Side-chain swaps in a minibinder against an invasion associated locus B family protein

The target is an invasion associated locus B family protein from Methylocystis.

Target sequence: MSVVPETMRFIRLLSIVSALMTCPGDALVAQEATITKFGAWQMRCAPAKPSCTLAQAVRSDDQANVQVMVTFAKIPASPNVVIQIVAPLDTFLLEGARMKVDQDEIGKLPFFKCAPIGCAAEGAISDDVISKLLTGKNIIITIYICPGEGLRHVLSLDGFADGYKALK

Starting binder sequence: MPKSYWDMAEDMLDDAVDRIRNGYYDDDYYVVQEYENGTLFLDKDGSYYFIDNDGNEYDYESYLALAA

Folding the sequences together gives this model.
């Protein structure tokens, strides 16, 4: 038994925009990314990209060669905020990247993709988590080298609130 | 250059934004990493598995023994 009712409606609007003549400007020139520091956080905005990123990289106190990078971005025309955590290639993936804000356990982010620079865990973050980030002192990221052996990374939230408000 | 690390992380972030914006996490599986001898996958239930070039499937713990 299979019933697949499909209805599609197309509205094609052909808009002819009068050429806005006389711009002394040349062909599109890519501008360098703008980097703005907000305490421990760095906001990067590239003119060619639709949105900016707010990021911090930190090394583990226990193993200084183990670095994570945490990046936030707002999604254009969406209430969603994306977090990405890049961890080293040899990270134990099954535990994900575990996140706390101060004493509050937030959860774990699964690793979806590995590239030459590392494996990326990602997720959308809720308004409740955003509120904790705006008022908290630290993010704690734990990644694992094997089951039960986590490496803690402490990221300061100094400047996060100002960076987040400027993030577009 | 240190900037290339940040640039590559932003490229991965672009992919993450696309997945989240499109509600894209309903695929049956994701390619996590490709090797010469096989591919590591993540299924929709959050489990990792490896398939070698001969088609043999390994759970994550067995994959770790192969990849070490």
């Amino acid at each position: 038994m299979s019933v697949v009712p499909e209805t599609m409606r197309f509205i094609r609007l052909l808009s002819i925009v009068s050429a806005l003549m006389t711009c002394p400007g040349d062909a599109l020139v890519a501008q360098e990314a703008t980097i703005t520091k907000f305490g421990a956080w760095q906001m990067r905005c590239a003119p060619a990209k639709p949105s900016c990123t707010l990021a911090q990289a930190v090394r583990s106190d226990d193993q200084a060669n183990v670095q994570v990078m945490v990046t936030f971005a707002k999604i254009p025309a969406s209430p969603n905020v994306v977090i990405q955590i890049v961890a080293p290639l040899d990270t134990f993936l099954l535990e994900g990247a575990r996140m706390k804000v101060d004493q509050d356990e937030i959860g774990k982010l699964p690793f979806f993709k590995c590239a030459p620079i590392g494996c990326a865990a990602e997720g959308a973050i809720s308004d409740d988590v955003i509120s904790k980030l705006l008022t908290g002192k630290n993010i704690i990221i734990t990644i694992y080298i094997c089951p039960g052996e986590g490496l803690r990374h402490v990221l300061s939230l100094d400047g996060f609130a100002d960076g987040y408000k400027a993030l577009k | 250059m240190p900037k290339s690390y940040w640039d590559m992380a932003e490229d991965m972030l672009d992919d993450a934004v696309d997945r989240i914006r499109n509600g894209y996490y309903d695929d049956d599986y994701y390619v996590v990493q490709e090797y010469e001898n096989g591919t590591l996958f993540l299924d929709k239930d959050g489990s990792y598995y490896f398939i070698d070039n001969d088609g043999n499937e390994y759970d994550y713990e067995s994959y770790l023994a192969l990849a070490a």

All structures and binding effects here are model predictions, and experiments might show something different.

The first mutant carries Q33→M and E34→A in the binder's first strand. Q33 lies against target C114, while E34 has no steady partner. There is reason to expect that the pair makes binding much stronger. The binder shifts, bringing M33 against target T91 and F92 and letting A34 form a backbone hydrogen bond with target D90. On the binder's first helix, D15 gains a salt bridge to target K113. Methionine probably suits the aromatic surface, and alanine may avoid repulsion from target D90, but their contributions cannot be separated. Both swaps are carried forward in the best design so far.

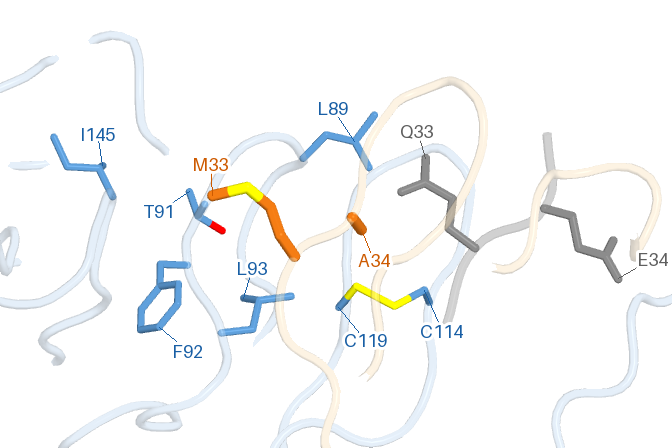
Q33→M and E34→A near target T91, F92 and C114, with the old binder laid onto the new pose, old side chains in gray, new ones in orange and target residues in blue. Dashes in these pictures mark polar contacts in a single prediction; the description keeps to bonds found in a majority of the models.

Next come V32→I and M33→Q. Binder V32 touches target F92 and pairs with the backbone of target L93, while M33 meets target T91 and F92. The prediction is a large regression from the best design so far. The binder finds no reliable placement, perhaps because glutamine gives up a hydrophobic contact or isoleucine crowds the paired strand. Neither swap is kept.

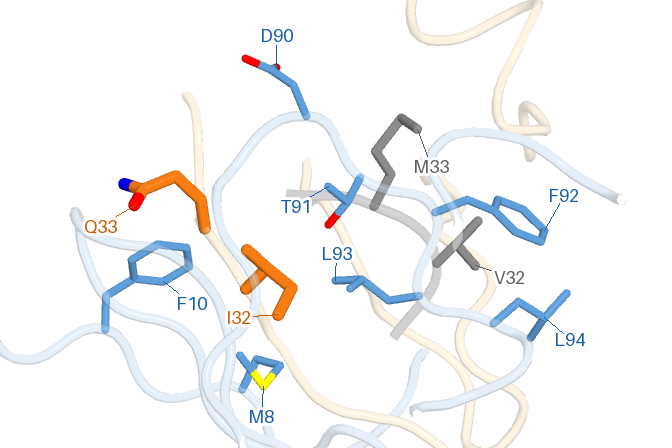
V32→I and M33→Q laid onto the earlier pose, beside target T91, F92 and L93.

E10→G and L13→Y alter the first helix, where E10 forms a salt bridge with target R44 and a hydrogen bond with target T53, and L13 rests against target T53 and Q84. In this mutant, the modelled interaction is greatly weakened, and both swaps are dropped. Tyrosine additionally reaches target T71, A73 and V82, but glycine loses the glutamate's bonds, and binder M12 leaves target K113 and C114. Those losses, or glycine's tendency to loosen helices, may outweigh the added contact.

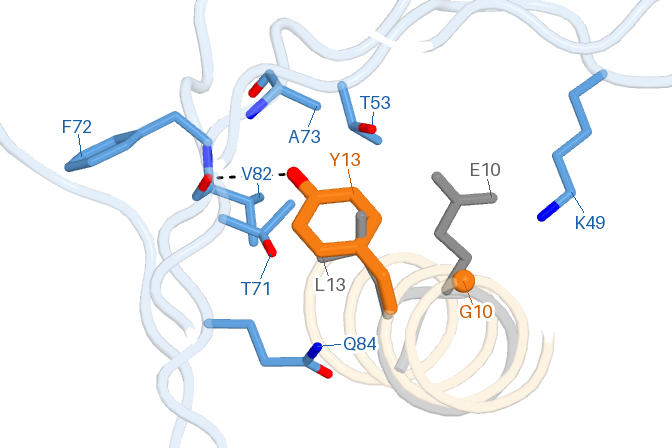
L13→Y and E10→G with target K49, T53, A73 and Q84.

V31→A is paired with D43→S. On the first strand, V31 contacts target L93, F111 and F112 and bonds to the backbone of target L94, while D43 on the second strand has no steady contact. Binding is expected to be much weaker, so the pair is discarded. Alanine retains only target L93, and serine finds no partner. A methyl group is probably too small to fill this hydrophobic site.

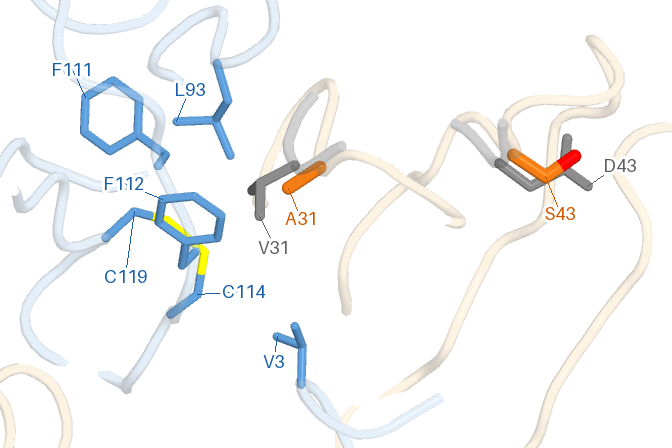
V31→A and D43→S with target L93, F111 and F112.

Another mutant combines I20→V with V31→W. I20, late in the first helix, sits among target I75, V82, G123 and A124, and V31 occupies the site just described. This is computed to be a large step back, and is not kept. No convincing bound structure emerges. Valine may underfill one site, or tryptophan may overfill the other.

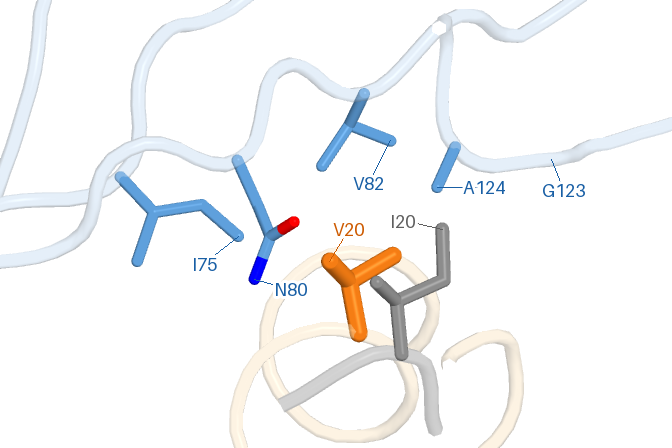
I20→V among target I75, V82, G123 and A124.

E36→R changes a loop residue that grazes target L89, and E57→D a fourth-strand residue that grazes target V4. With these swaps, the predicted interaction is about preserved. R36 still only brushes target L89, and D57 has no steady contact, suggesting that both are too peripheral to matter much. The best design so far stays unchanged.

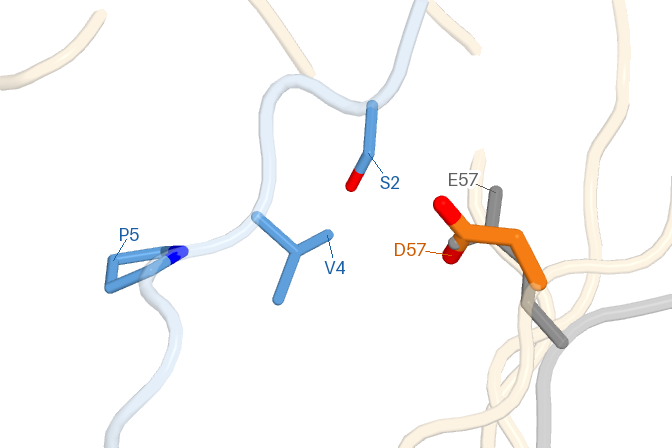
E57→D near target S2, V4 and P5.

M8→R and E10→D both lie in the first helix. M8 covers target P116 and I117, and E10 bonds to target R44 and T53. There is reason to expect binding that is neither stronger nor weaker, and the swaps are not adopted. Aspartate keeps both the salt bridge and the hydrogen bond, so a shorter acid seems sufficient. Arginine loses target P116 but still meets I117, plausibly through its aliphatic stem.

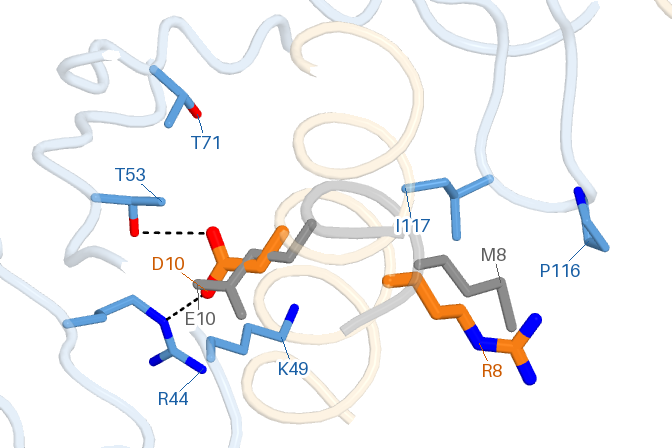
E10→D and M8→R with target R44, T53, P116 and I117.

Y25→R comes with Y49→G. In a loop, Y25 lies against target F112 and hydrogen-bonds to target E122, while Y49 in the third strand has no steady target contact. The mutant is predicted to fall far below the best design so far and is set aside. Arginine still touches target F112 but loses E122, despite their opposite charges. The ring may position the hydrogen bond better, and glycine may also destabilize the binder's sheet.

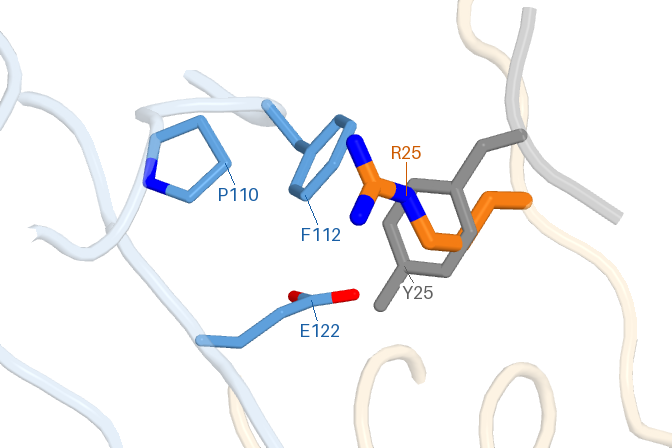
Y25→R beside target P110, F112 and E122.

A34→L and F41→I follow. A34 bonds through its backbone to target D90, and F41 in the second strand makes no steady contact. Here the modelled interaction is greatly weakened, and neither swap survives. With no dependable pose, the cause is uncertain: leucine may obstruct the backbone pairing, or losing phenylalanine may disturb the binder's own fold.

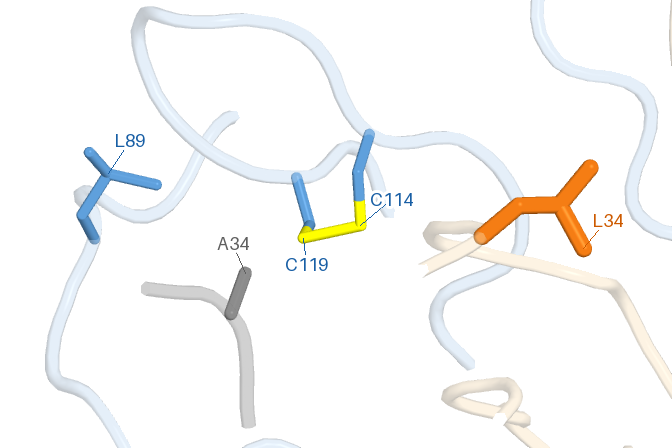
A34→L laid onto the earlier pose, near target L89, C114 and C119.

M1→P changes the binder's first residue, which has no steady partner, and I20→Y changes its contact with the target patch around I75 and V82. Much weaker binding is expected, and the pair is dropped. The complex is too uncertain to read contacts from. Together with the valine mutant, this hints that the patch suits isoleucine's size, though neither swap is tested alone.

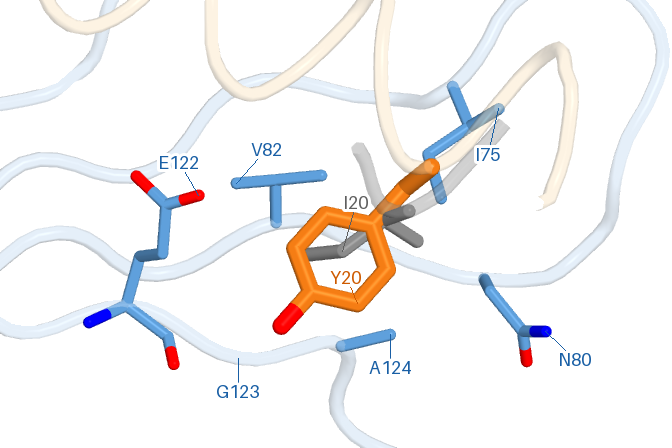
I20→Y with target I75, V82, E122 and A124.

A16→K is combined with V32→M. A16 faces target E122 from the first helix, and V32 lies along target F92 and L93. The computed result is a large regression, so neither is retained. The binder has no well-defined position. Lysine may lack room even beside an opposite charge, and methionine may support the strand less well than β-branched valine.

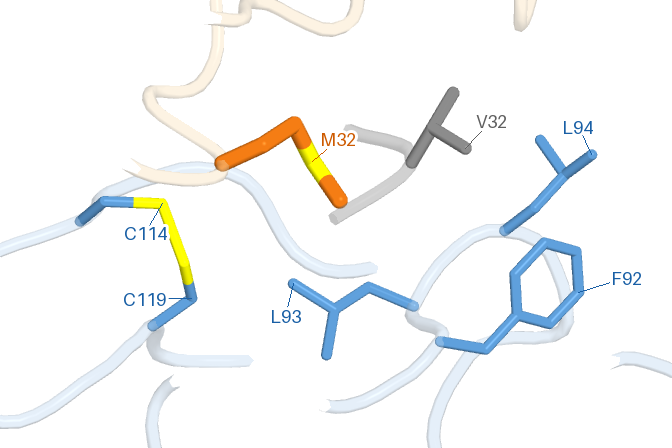
V32→M laid onto the earlier pose, with target F92, L93 and L94.

Y5→F removes a hydroxyl from a helix residue touching target M69 and I117, while A34→E restores the starting glutamate where the strand pairs with target D90. In this mutant, the predicted interaction is much weakened, and both swaps are discarded. No trustworthy pose results. Repulsion from target D90 would agree with the first mutant, although a role for the hydroxyl cannot be excluded.

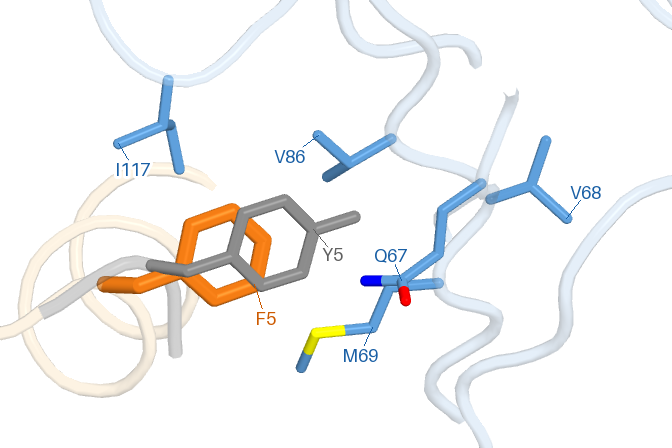
Y5→F near target M69, V86 and I117.

Y25→F and D43→N are both chemically small changes. Y25 contacts target F112 and E122, and D43 has no steady partner. There is reason to expect far weaker binding, so they are left behind. The binder shifts, F25 holds no steady contact, and N43 only skims target R9. The tyrosine's hydrogen bond to target E122 may anchor the loop, which would also fit the arginine mutant.

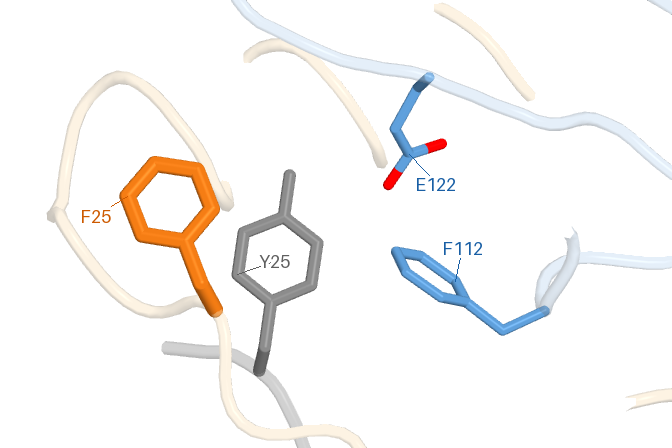
Y25→F with target F112 and E122.

Y29→F and V32→Q alter the first strand. Y29 hydrogen-bonds to the backbone of target F112, and V32 meets target F92 and L93. This is modelled as a large setback from the best design so far and is not kept. The binding mode is unresolved. Phenylalanine lacks the hydroxyl that probably makes the bond, and glutamine, like isoleucine and methionine before it, may be too large for position 32.

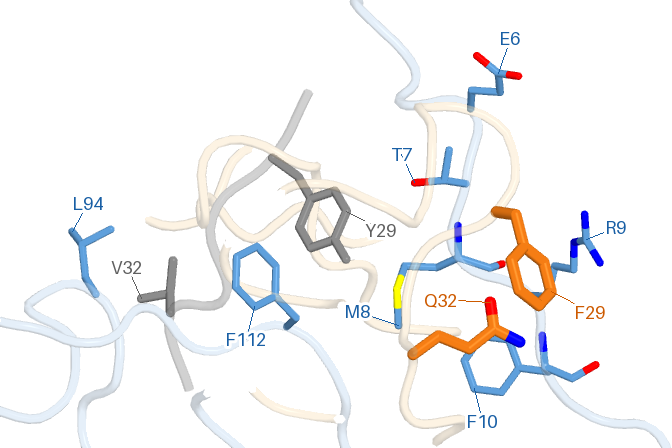
V32→Q and Y29→F laid onto the earlier pose, with target M8, F10, L94 and F112.

L13→S and M33→N put small polar side chains in place of the leucine against target T53 and Q84 and the methionine against target T91 and F92. The computed interaction is greatly weakened, and the pair is dropped. No clear pose remains, plausibly because helix and strand both give up buried hydrophobic surface.

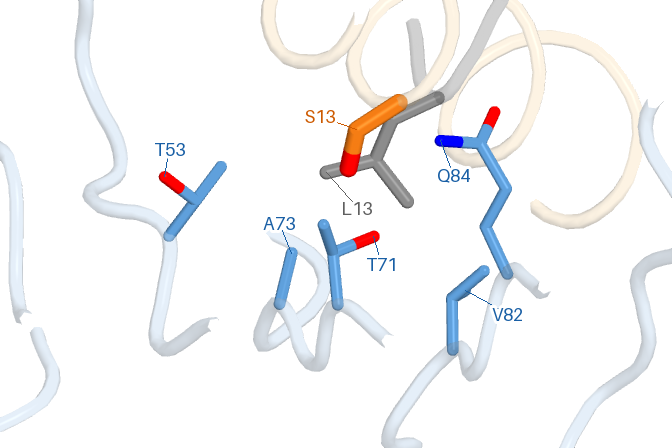
L13→S among target T53, T71, V82 and Q84.

E10→L is tried together with V31→A. E10 bonds to target R44 and T53, and V31 sits among target L93, F111 and F112. Binding is expected to become much weaker, and neither swap is adopted. Leucine touches target T53 but cannot make the polar bonds, while alanine again keeps only target L93. The repeated loss supports a need for valine's bulk, though the missing acid may contribute too.

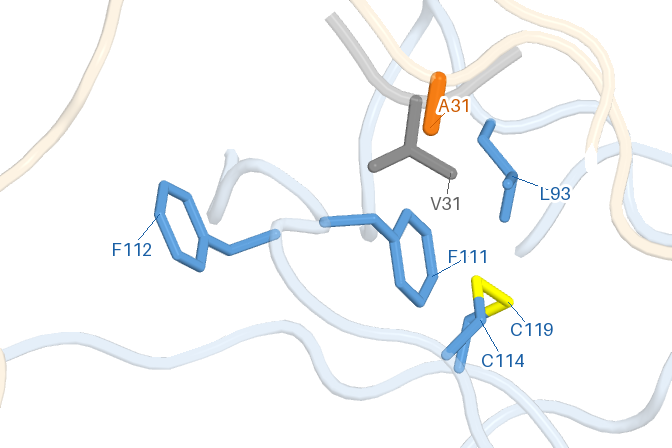
V31→A beside target L93, F111 and F112.

M12→E is paired with F41→L. From the first helix, M12 reaches target V86, K113, C114, A115, I117 and A120, whereas F41 has no steady target contact. The prediction is a steep regression, and the pair is discarded. The binder cannot be placed with confidence. Burying a charge in this largely nonpolar site is a likely cause, with a possible effect of F41→L on the fold.

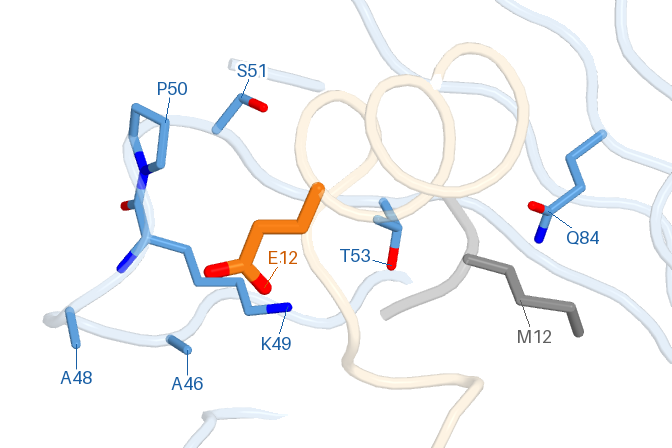
M12→E laid onto the earlier pose, with target K49, T53 and Q84.

M8→Y and Y35→K change the first helix and first strand. M8 lies over target P116 and I117, and Y35 only brushes target L89 and D90. In this mutant, the predicted interaction is strengthened. Y8 spreads across target A115, P116 and I117, and K35 forms a salt bridge with target D90. The strand adjusts, with V31 losing its backbone bond and its contact with target F111, while V32 gains target L94 and A34 gains target C114. Broader nonpolar contact and charge pairing could each explain the gain. Both swaps join the best design so far.

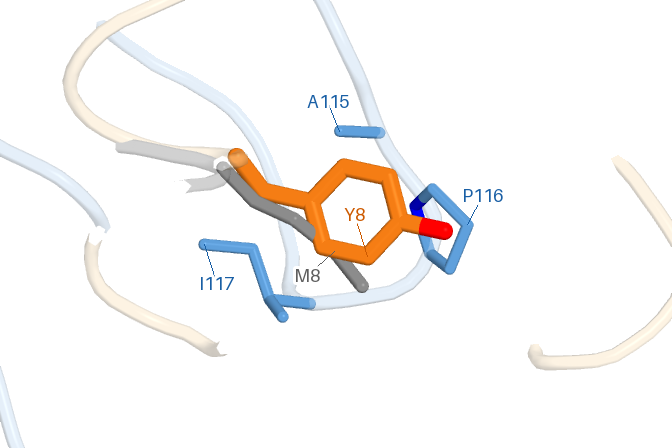
M8→Y with target A115, P116 and I117.

D11→E and T39→Y are made on that design. D11 in the first helix forms a salt bridge with target K49, and T39 in the second strand grazes target C114. There is reason to expect much weaker binding, and neither swap is kept. Y39 settles against target C114, but E11 has no steady partner and binder D7 loses its salt bridge to target R44. The longer acid may fit poorly, or the new ring may nudge the helix out of position.

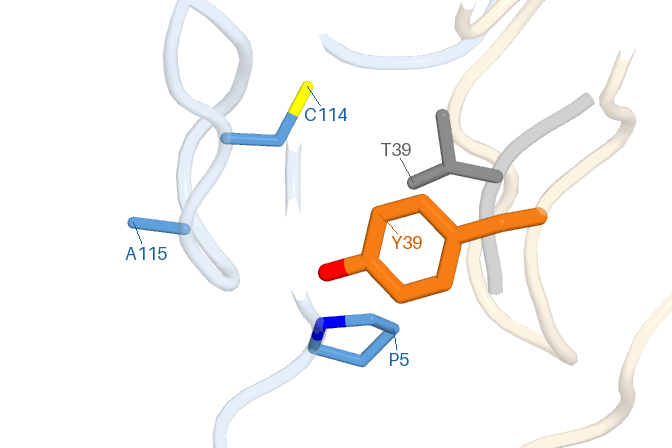
T39→Y near target P5, C114 and A115.

The best design overall carries M8→Y, Q33→M, E34→A and Y35→K. It has a confidently modelled interface and is predicted to bind far better than the start.

Final binder sequence: MPKSYWDYAEDMLDDAVDRIRNGYYDDDYYVVMAKENGTLFLDKDGSYYFIDNDGNEYDYESYLALAA

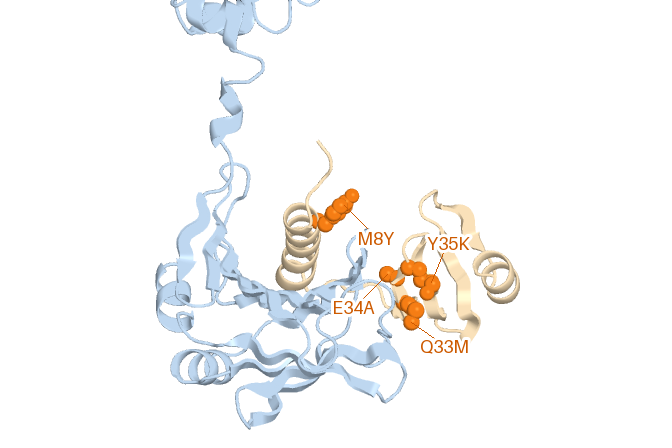
The whole final complex, with the target in pale blue, the binder in pale orange and side chains that differ from the start as orange spheres.

The predictions favor a binder that holds this target with a helix and a strand. On the helix, they favor hydrophobic M12 in the site around target V86 and A120, L13 against target T53 and Q84, and I20 against target I75 and V82. Aromatic Y5 and W6 cover target M69, and Y8 covers target A115 to I117. Binder acids at positions 7, 10, 11, 14 and 15 meet target R44, K49 and K113, with either acid apparently acceptable at position 10. Binder R19 and the hydroxyl of loop residue Y25 engage target E122.

On the strand, the predictions favor valines at 31 and 32 beside target L93, methionine at 33, and a small residue at 34 and lysine at 35 to pair with target D90. They disfavor charge at binder positions 12, 16 and 34, size changes at 20, 31 and 32, polar replacements at 13 and 33, and loss of the acid at 10 or the tyrosine at 25. Because every swap comes with a partner, these preferences are inferences, firmest where several mutants agree.